User: Which surface of this glutaredoxin from Thermodesulfobacteriota does my 92-residue minibinder cover?

Target: MQPSDIKLYALSTCSHCRNCKEFLAQCGFEYDCVDVDRLEPGERRQVLEEIKNINPNLSFPTLVIGDKVVIGFKKEEIQEILNSR

Starting binder: NEDERKIRRFKKLMREHKKFKKAVENGELSKEEKRKKKDYLKKEAEKIDFNFLQRLHDEGMDNGKPEYQRFPGLYLAIVDDLEEIKEKYIDN

Predicted complex (target, then binder):
């Protein structure tokens, strides 16, 4: 298994996050999902700082593909980035 | 209405937490004052309806309202910061 270059920051009950997860799974992409609201406080503090650096709005989902960031579930943008890898 | 009351409660928590964090960083509070204020803010945070904040986030993502998008993340950051302040400045 190759290490995934797709990282999804999510809230476990967020509808846009669920839609993003469903899209990635349907397309067969491997991804690393972090459900931020389920993290332990120490780890979550570090993860929230990471997210602020790439998405100051702290909104979800925040998707990282290599060096590219997609804020929100933007299906066409995500697919274009993934297809151009 | 009830949604407006929940929003005002969360905004009050944000303001009070911001003031507390600044006072801690500036060395303006005794250890006991830090503990009392942290306990108060933790209790106020427990009154916040997180599911409501998630609903506002989803609506904000749908209609492009950045303020509401930030609410669940900001709430989680406040909760985690209160724990950090306890560990770093109260418990030693």
């Amino acid at each position: 298994m190759q290490p995934s270059d797709i990282k999804l920051y999510a809230l476990s009950t967020c509808s846009h996050c669920r839609n993003c997860k469903e899209f990635l799974a349907q397309c067969g992409f491997e991804y690393d999902c972090v459900d931020v609201d389920r993290l332990e406080p120490g780890e979550r503090r570090q993860v929230l700082e990471e997210i602020k650096n790439i998405n100051p709005n702290l909104s979800f989902p925040t998707l990282v593909i290599g060096d590219k960031v997609v804020i929100g579930f933007k299906k066409e943008e995500i697919q274009e980035i993934l297809n151009s890898r | 209405n009830e949604d407006e009351r929940k929003i005002r409660r969360f905004k009050k928590l944000m303001r009070e937490h911001k003031k507390f964090k600044k006072a801690v960083e500036n060395g303006e509070l005794s250890k006991e004052e830090k503990r009392k204020k942290k306990d108060y803010l933790k209790k106020e945070a427990e009154k916040i309806d997180f599911n409501f904040l998630q609903r506002l986030h989803d609506e904000g993502m749908d209609n492009g309202k950045p303020e509401y998008q930030r609410f669940p993340g900001l709430y989680l950051a406040i909760v985690d910061d209160l724990e950090e302040i306890k560990e770093k400045y109260i418990d030693n």

Expert: The binder's third helix lies across the target's Thr13 to His16 stretch and the loop carrying Ser59 and Phe60. Its fourth helix reaches target Leu11 and Asn57, along with a largely charged helical patch of Asp37, Pro41, Arg44 and Arg45. All structures and binding outcomes here come from computation, not from experiment.

User: What happens with D58Q and Q69Y together?

Expert: Binder Asp58, in helix 3, hydrogen-bonds to target Ser15 and, through its backbone, to His16. Binder Gln69, in helix 4, hydrogen-bonds to target Asn57. The pair is predicted to impair binding, so the starting design stays. Gln58 still bonds to both partners, but Tyr69 only grazes the Asn57 loop. That lost bond may matter, though neither replacement is tested alone.

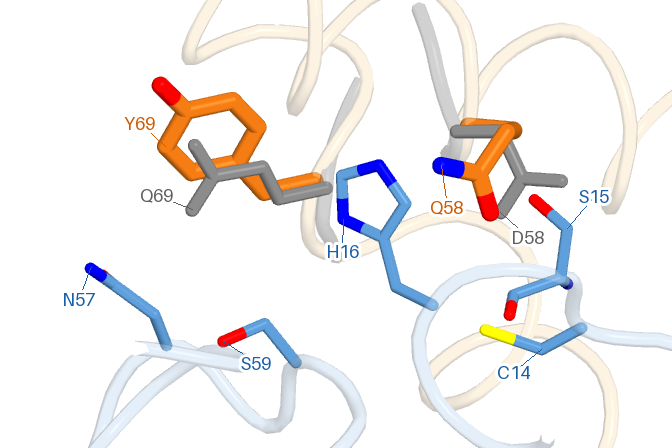
D58Q and Q69Y, with old side chains gray, new ones orange, and target residues including Ser15, His16 and Asn57 blue. Dashes in these pictures mark polar contacts in a single prediction; the discussion ignores those that don't recur across predictions.

User: And E84Y?

Expert: Binder Glu84, in helix 4, rests against target Arg45 and forms a salt bridge with it. Tyrosine is predicted to improve binding, making this the best design so far. Tyr84 still lies against Arg45, while binder Asp81 picks up a salt bridge to it. The arginine plausibly gains a broad ring to lean on without losing a charged partner.

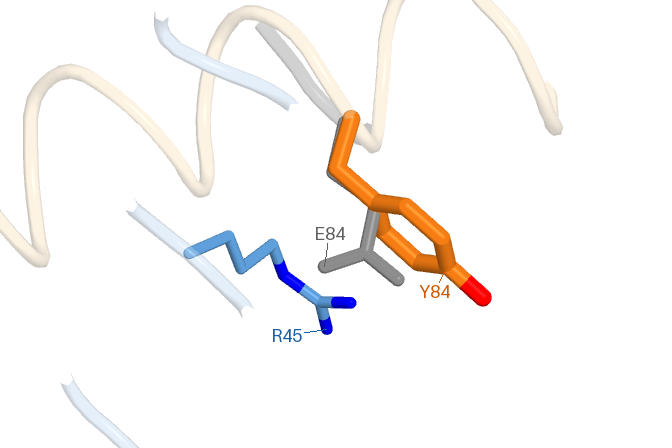
E84Y beside target Arg45.

User: What does D62I do?

Expert: Binder Asp62, in helix 3, hydrogen-bonds to target His16. Predicted binding is essentially unchanged, and Asp62 stays. Isoleucine packs against the histidine instead, perhaps trading a polar contact for a nonpolar one of similar worth.

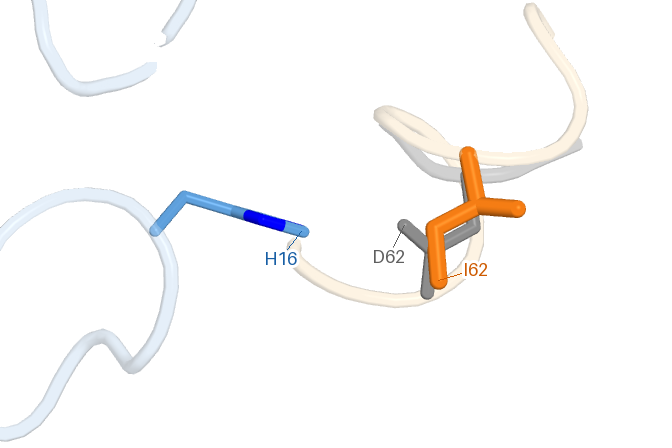
D62I beside target His16.

User: How about G73N with Y84A?

Expert: Binder Gly73, in helix 4, only brushes target Leu48 and Leu58, while Tyr84 covers target Arg45. This variant is predicted to impair binding severely and is set aside. Asn73 bonds to the backbone of target Leu58 and meets Phe60, but Ala84 hardly reaches Arg45. Binder Asp80 also loses packing against target Arg44 and Arg45, and binder Asp81 loses its salt bridge. A loosened arginine patch could explain it, as could crowding where glycine sat.

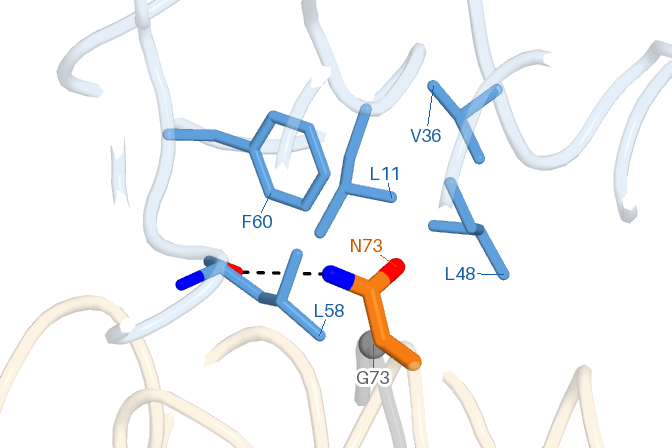
G73N among target Leu48, Leu58 and Phe60.

User: What about H57A?

Expert: Binder His57, in helix 3, sits against target Ser59 and Phe60 and hydrogen-bonds to the Phe60 backbone. Alanine is predicted to impair binding sharply, so histidine stays. The variant has no reliable placement on the target. In this design, the histidine may be needed to hold that loop, which a methyl group cannot do.

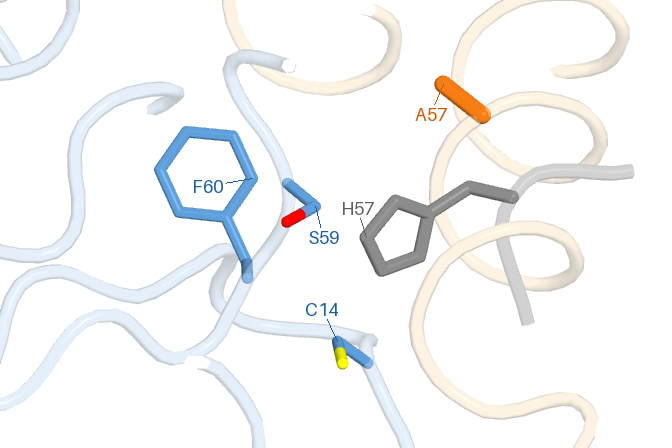
H57A, overlaid on the earlier design's pose, near target Cys14, Ser59 and Phe60.

User: And F50I with D80P?

Expert: In the best design so far, Phe50 in helix 3 makes no consistent target contact. Binder Asp80, in helix 4, nestles against target Pro41, Arg44 and Arg45, with a salt bridge to Arg44. Together the replacements are predicted to impair binding, and neither is kept. Ile50 likewise finds no steady partner, and Pro80 keeps the packing without the bridge. The backbone of binder Leu76 gains a bond to Arg44, while binder Met61 leaves target Ser59. Lost charge or proline's strain on a helix may contribute, but the two replacements cannot be separated.

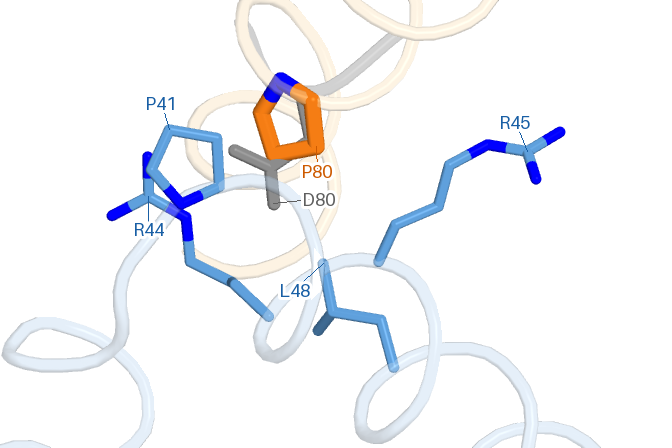
D80P facing target Pro41, Arg44 and Arg45.

User: What does Y84Q do?

Expert: Binder Tyr84 leans on target Arg45. Glutamine there is predicted to impair binding, so tyrosine remains. Gln84 still touches Arg45, and binder Asp58 gains contact with target Cys14, but the salt bridge from binder Asp81 disappears. That bridge is also absent with glutamate or alanine at 84, suggesting that the ring helps position the arginine.

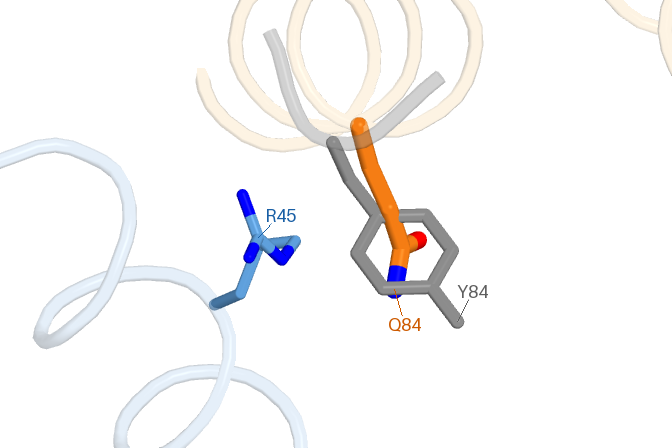
Y84Q next to target Arg45.

User: How does P72M fare?

Expert: Binder Pro72, in helix 4, contacts target Leu11. The replacement is predicted to impair binding and is dropped. Met72 also reaches Leu11, but binder Leu76 loses contact with target Asp37. The longer, more flexible side chain may shift how the helix sits.

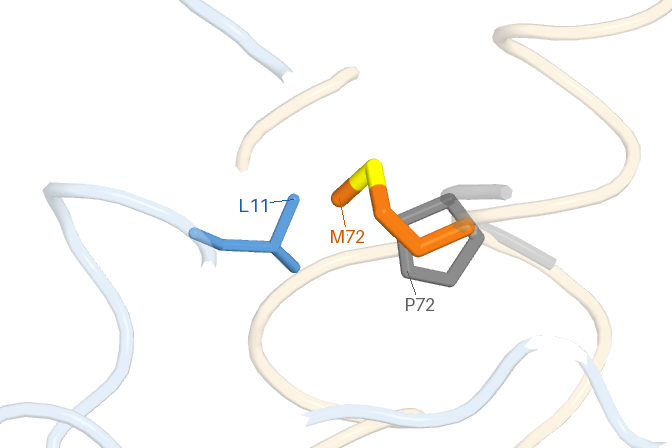
P72M beside target Leu11.

User: What about L76V?

Expert: Binder Leu76, in helix 4, packs against target Asp37 and Arg44. Valine is predicted to impair binding greatly and is not adopted. No dependable bound arrangement emerges. Being shorter and branched near the backbone, valine probably reaches less far and suits the helix less well.

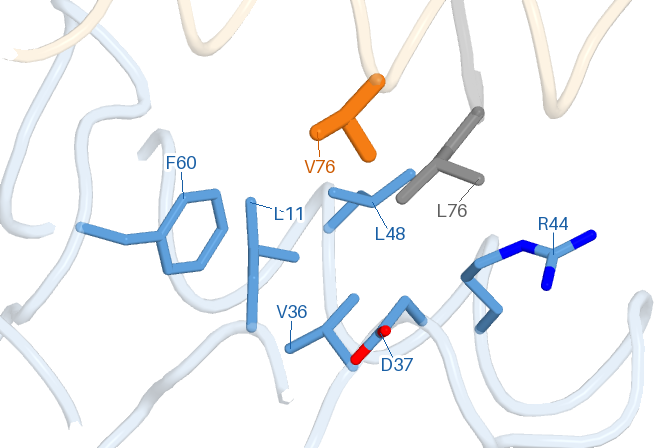
L76V amid target Leu11, Asp37, Arg44 and Leu48.

User: And L76Y?

Expert: The starting point is again Leu76 against target Asp37 and Arg44. This replacement is predicted to improve binding, and it joins Tyr84 in the best design so far. Tyr76 keeps both contacts and extends to target Leu11, which binder Pro72 no longer packs against. The larger ring seems to span this partly nonpolar, partly charged surface better.

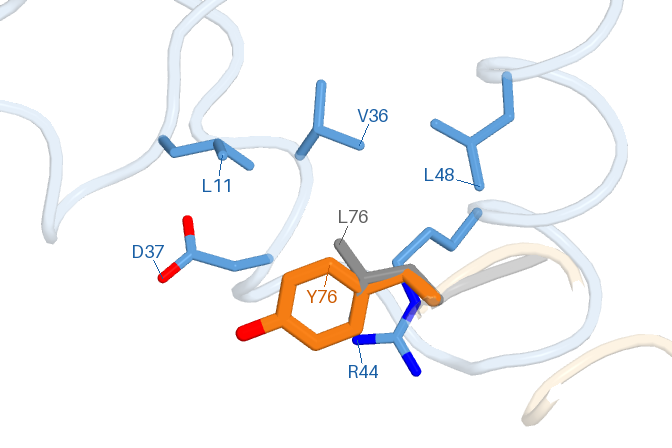
L76Y with target Leu11, Asp37 and Arg44.

User: What happens with D80K?

Expert: Binder Asp80 lies against target Pro41, Arg44 and Arg45, pairing its charge with Arg44. Lysine is predicted to impair binding heavily, so aspartate stays. The complex cannot be modelled with confidence, but repulsion is a likely cause, since a positive side chain would face two arginines.

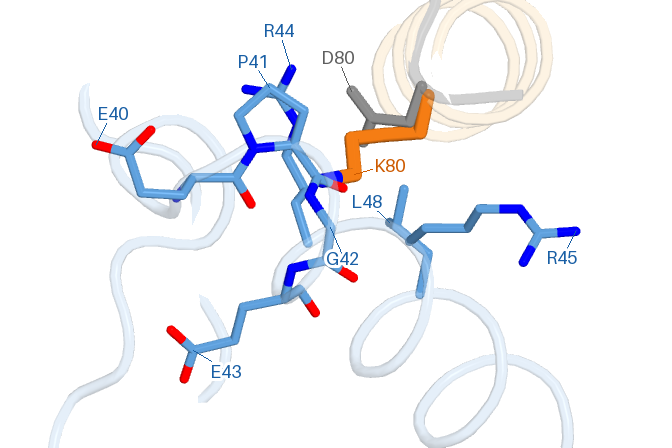
D80K, overlaid on the earlier design's pose, near target Pro41, Arg44 and Arg45.

User: How about D58I with D81Q?

Expert: Binder Asp58 hydrogen-bonds to target Ser15 and meets His16 through packing and a backbone bond. Binder Asp81 forms the salt bridge to target Arg45. The combination is predicted to impair binding severely and is discarded. There is no trustworthy pose from which to read new contacts. Removing acidic partners from two separate patches may be responsible, with each one's share unknown.

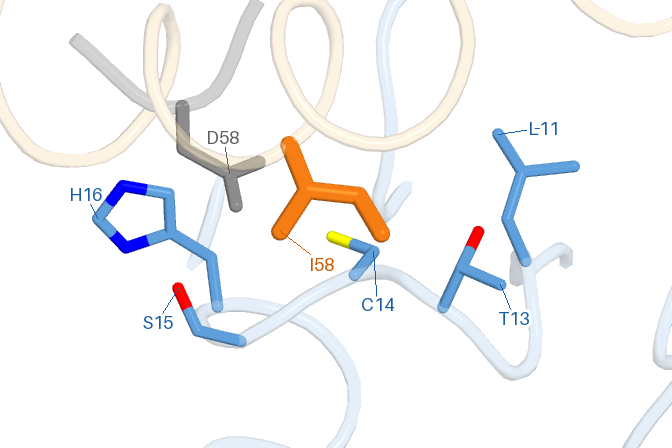
D58I, overlaid on the earlier design's pose, near target Cys14, Ser15 and His16.

User: What does H57R do?

Expert: Binder His57 still touches target Ser59 and Phe60 and bonds to the latter's backbone. With arginine, the prediction is greatly impaired binding, so the best design so far stands. The variant settles into no convincing position. A long, charged side chain may fit poorly where the compact ring sits.

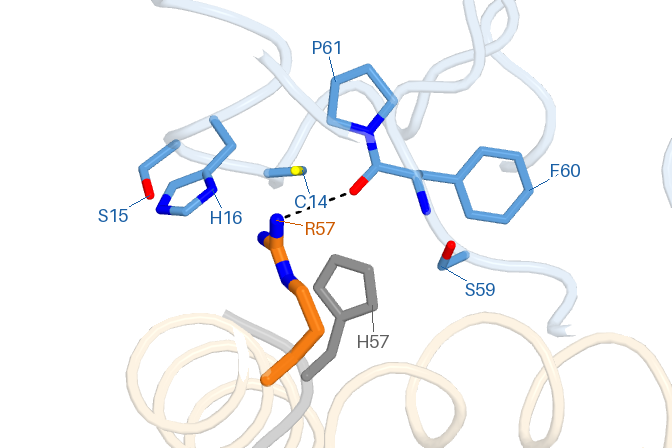
H57R near target His16, Ser59 and Phe60.

User: And Y76E?

Expert: Binder Tyr76 spans target Leu11, Asp37 and Arg44. Glutamate is predicted to impair binding strongly, and tyrosine is retained. The variant's placement is uncertain. Glutamate could in principle pair with Arg44, but it would also approach the negative Asp37 and offer Leu11 little. Taken with valine and leucine, this suggests the position needs reach and nonpolar surface.

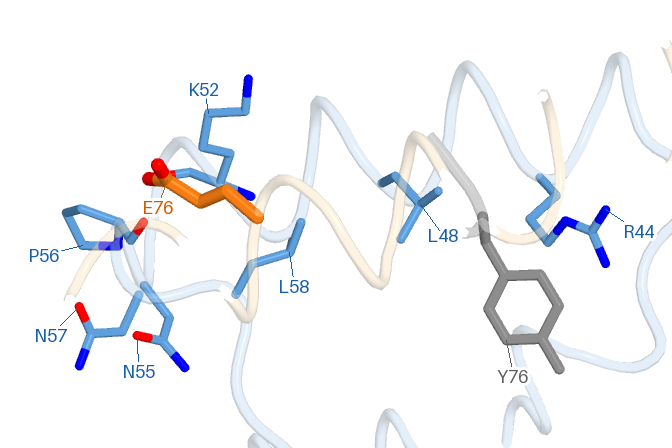
Y76E, overlaid on the earlier design's pose, with target Arg44, Leu48, Asn57 and Leu58.

User: How does D80Y fare?

Expert: Binder Asp80 supplies a salt bridge to target Arg44 and packing across Pro41, Arg44 and Arg45. This variant is predicted to impair binding by a wide margin and is not kept. Tyr80 preserves that packing and hydrogen-bonds to Arg44, but carries no charge. Binder Pro72 regains target Leu11 and binder Lys21 no longer sits near the like-charged target Arg45, yet binder Gln54 and Met61 lose packing on target Thr13 and Ser59, respectively. Every replacement at 80 removes the salt bridge, so a small acid appears to suit it best.

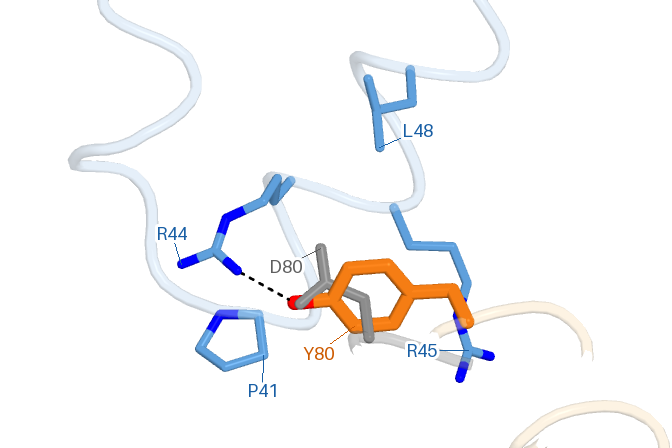
D80Y facing target Pro41, Arg44 and Arg45.

User: What about R70S?

Expert: Binder Arg70, in helix 4, hydrogen-bonds to target Asn57 in the best design so far. Serine leaves predicted binding about level, and arginine stays. Ser70 only skims target Asn57 and Leu58, so the original bond probably adds little.

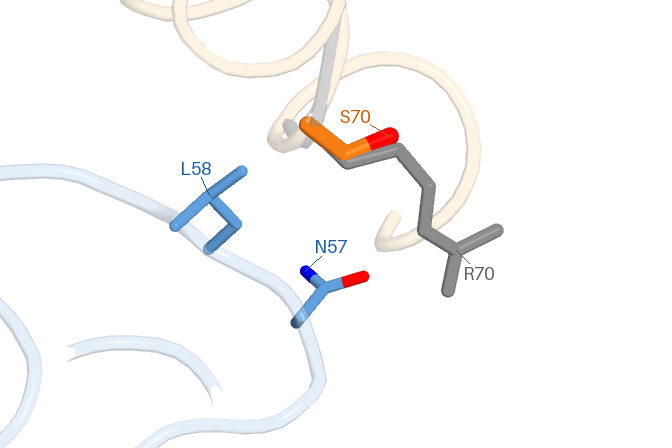
R70S beside target Asn57 and Leu58.

User: And Q54F?

Expert: Binder Gln54, in helix 3, hydrogen-bonds to target Thr13 and lies against Thr13 and Cys14. Phenylalanine is predicted to impair binding sharply, so glutamine remains. Phe54 keeps only the Thr13 packing. Binder Pro72 regains target Leu11, but binder His57 and Met61 come off target Ser59, and binder Asp58 loses its backbone bond to target His16. A bulky ring without the amide's hydrogen bonding may unseat this stretch of helix.

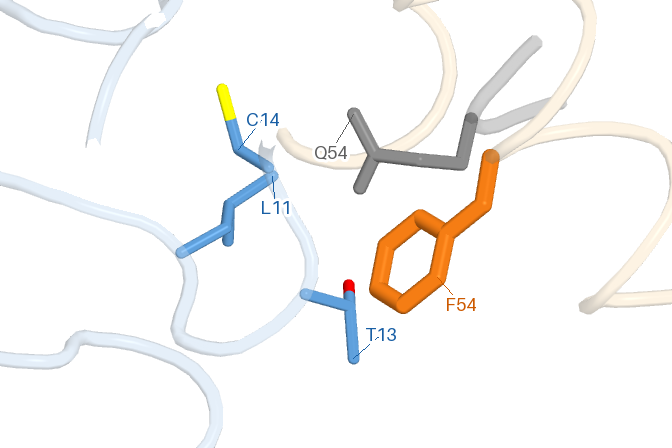
Q54F near target Leu11, Thr13 and Cys14.

User: What happens with H57A and P66K together?

Expert: Binder His57 holds target Ser59 and Phe60, while binder Pro66, in helix 4, scarcely meets target Asn57. The pair is predicted to improve binding and becomes the best design so far. Ala57 makes no lasting contact and binder Met61 leaves Ser59, but the backbone of Lys66 hydrogen-bonds to Asn57. Replacing proline frees a backbone NH and relaxes the local geometry, which may allow that bond. H57A alone is strongly disfavored in the earlier design, but that design also lacks Tyr76, so P66K cannot take sole credit. The contacts do not fully explain the reversal.

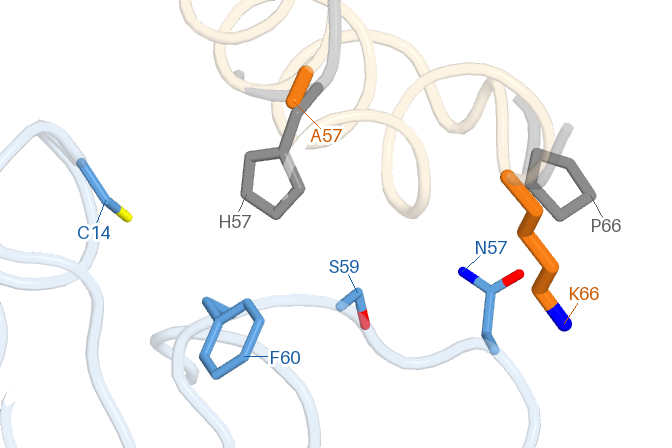
H57A and P66K with target Cys14, Asn57, Ser59 and Phe60.

User: Which design is best overall?

Expert: It is that variant, carrying H57A, P66K, L76Y and E84Y. Together they are predicted to improve binding greatly over the start, and the interface is modelled with confidence.

Its sequence: NEDERKIRRFKKLMREHKKFKKAVENGELSKEEKRKKKDYLKKEAEKIDFNFLQRLADEGMDNGKKEYQRFPGLYYAIVDDLEYIKEKYIDN

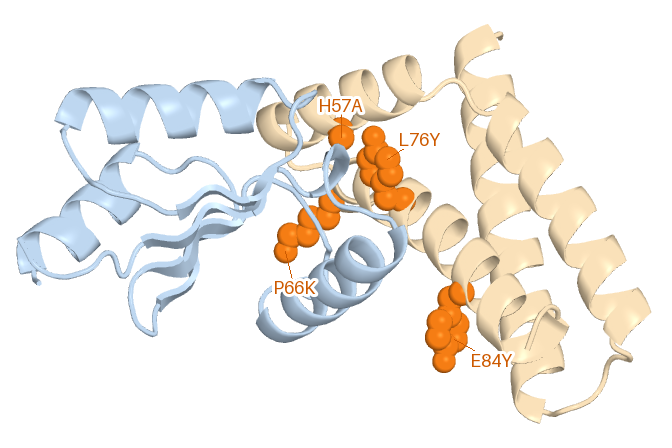
The whole final complex, with the target pale blue, the binder pale orange, and side chains that differ from the start as orange spheres.

User: What does this target want from a binder?

Expert: On helix 4, the predictions favor acids flanked by aromatic rings. Binder Asp80 and Asp81 pair with target Arg44 and Arg45, Tyr84 lies against target Arg45, and Tyr76 spans target Leu11, Asp37 and Arg44. Proline is preferred to methionine at binder position 72.

On helix 3, they favor polar side chains that can hydrogen-bond: Gln54 for target Thr13 and probably Asp58 for target Ser15, although position 58 is only ever changed alongside another. Binder positions 62 and 70 look more tolerant. Along the target's loop from Asn57 to Phe60, the preference depends on context, with alanine at binder position 57 favored only in the design that also has Lys66 and Tyr76.

The predictions argue against a positive or bulky residue at binder position 80, a short or acidic one at 76, phenylalanine at 54, arginine at 57, and giving up the ring at 84.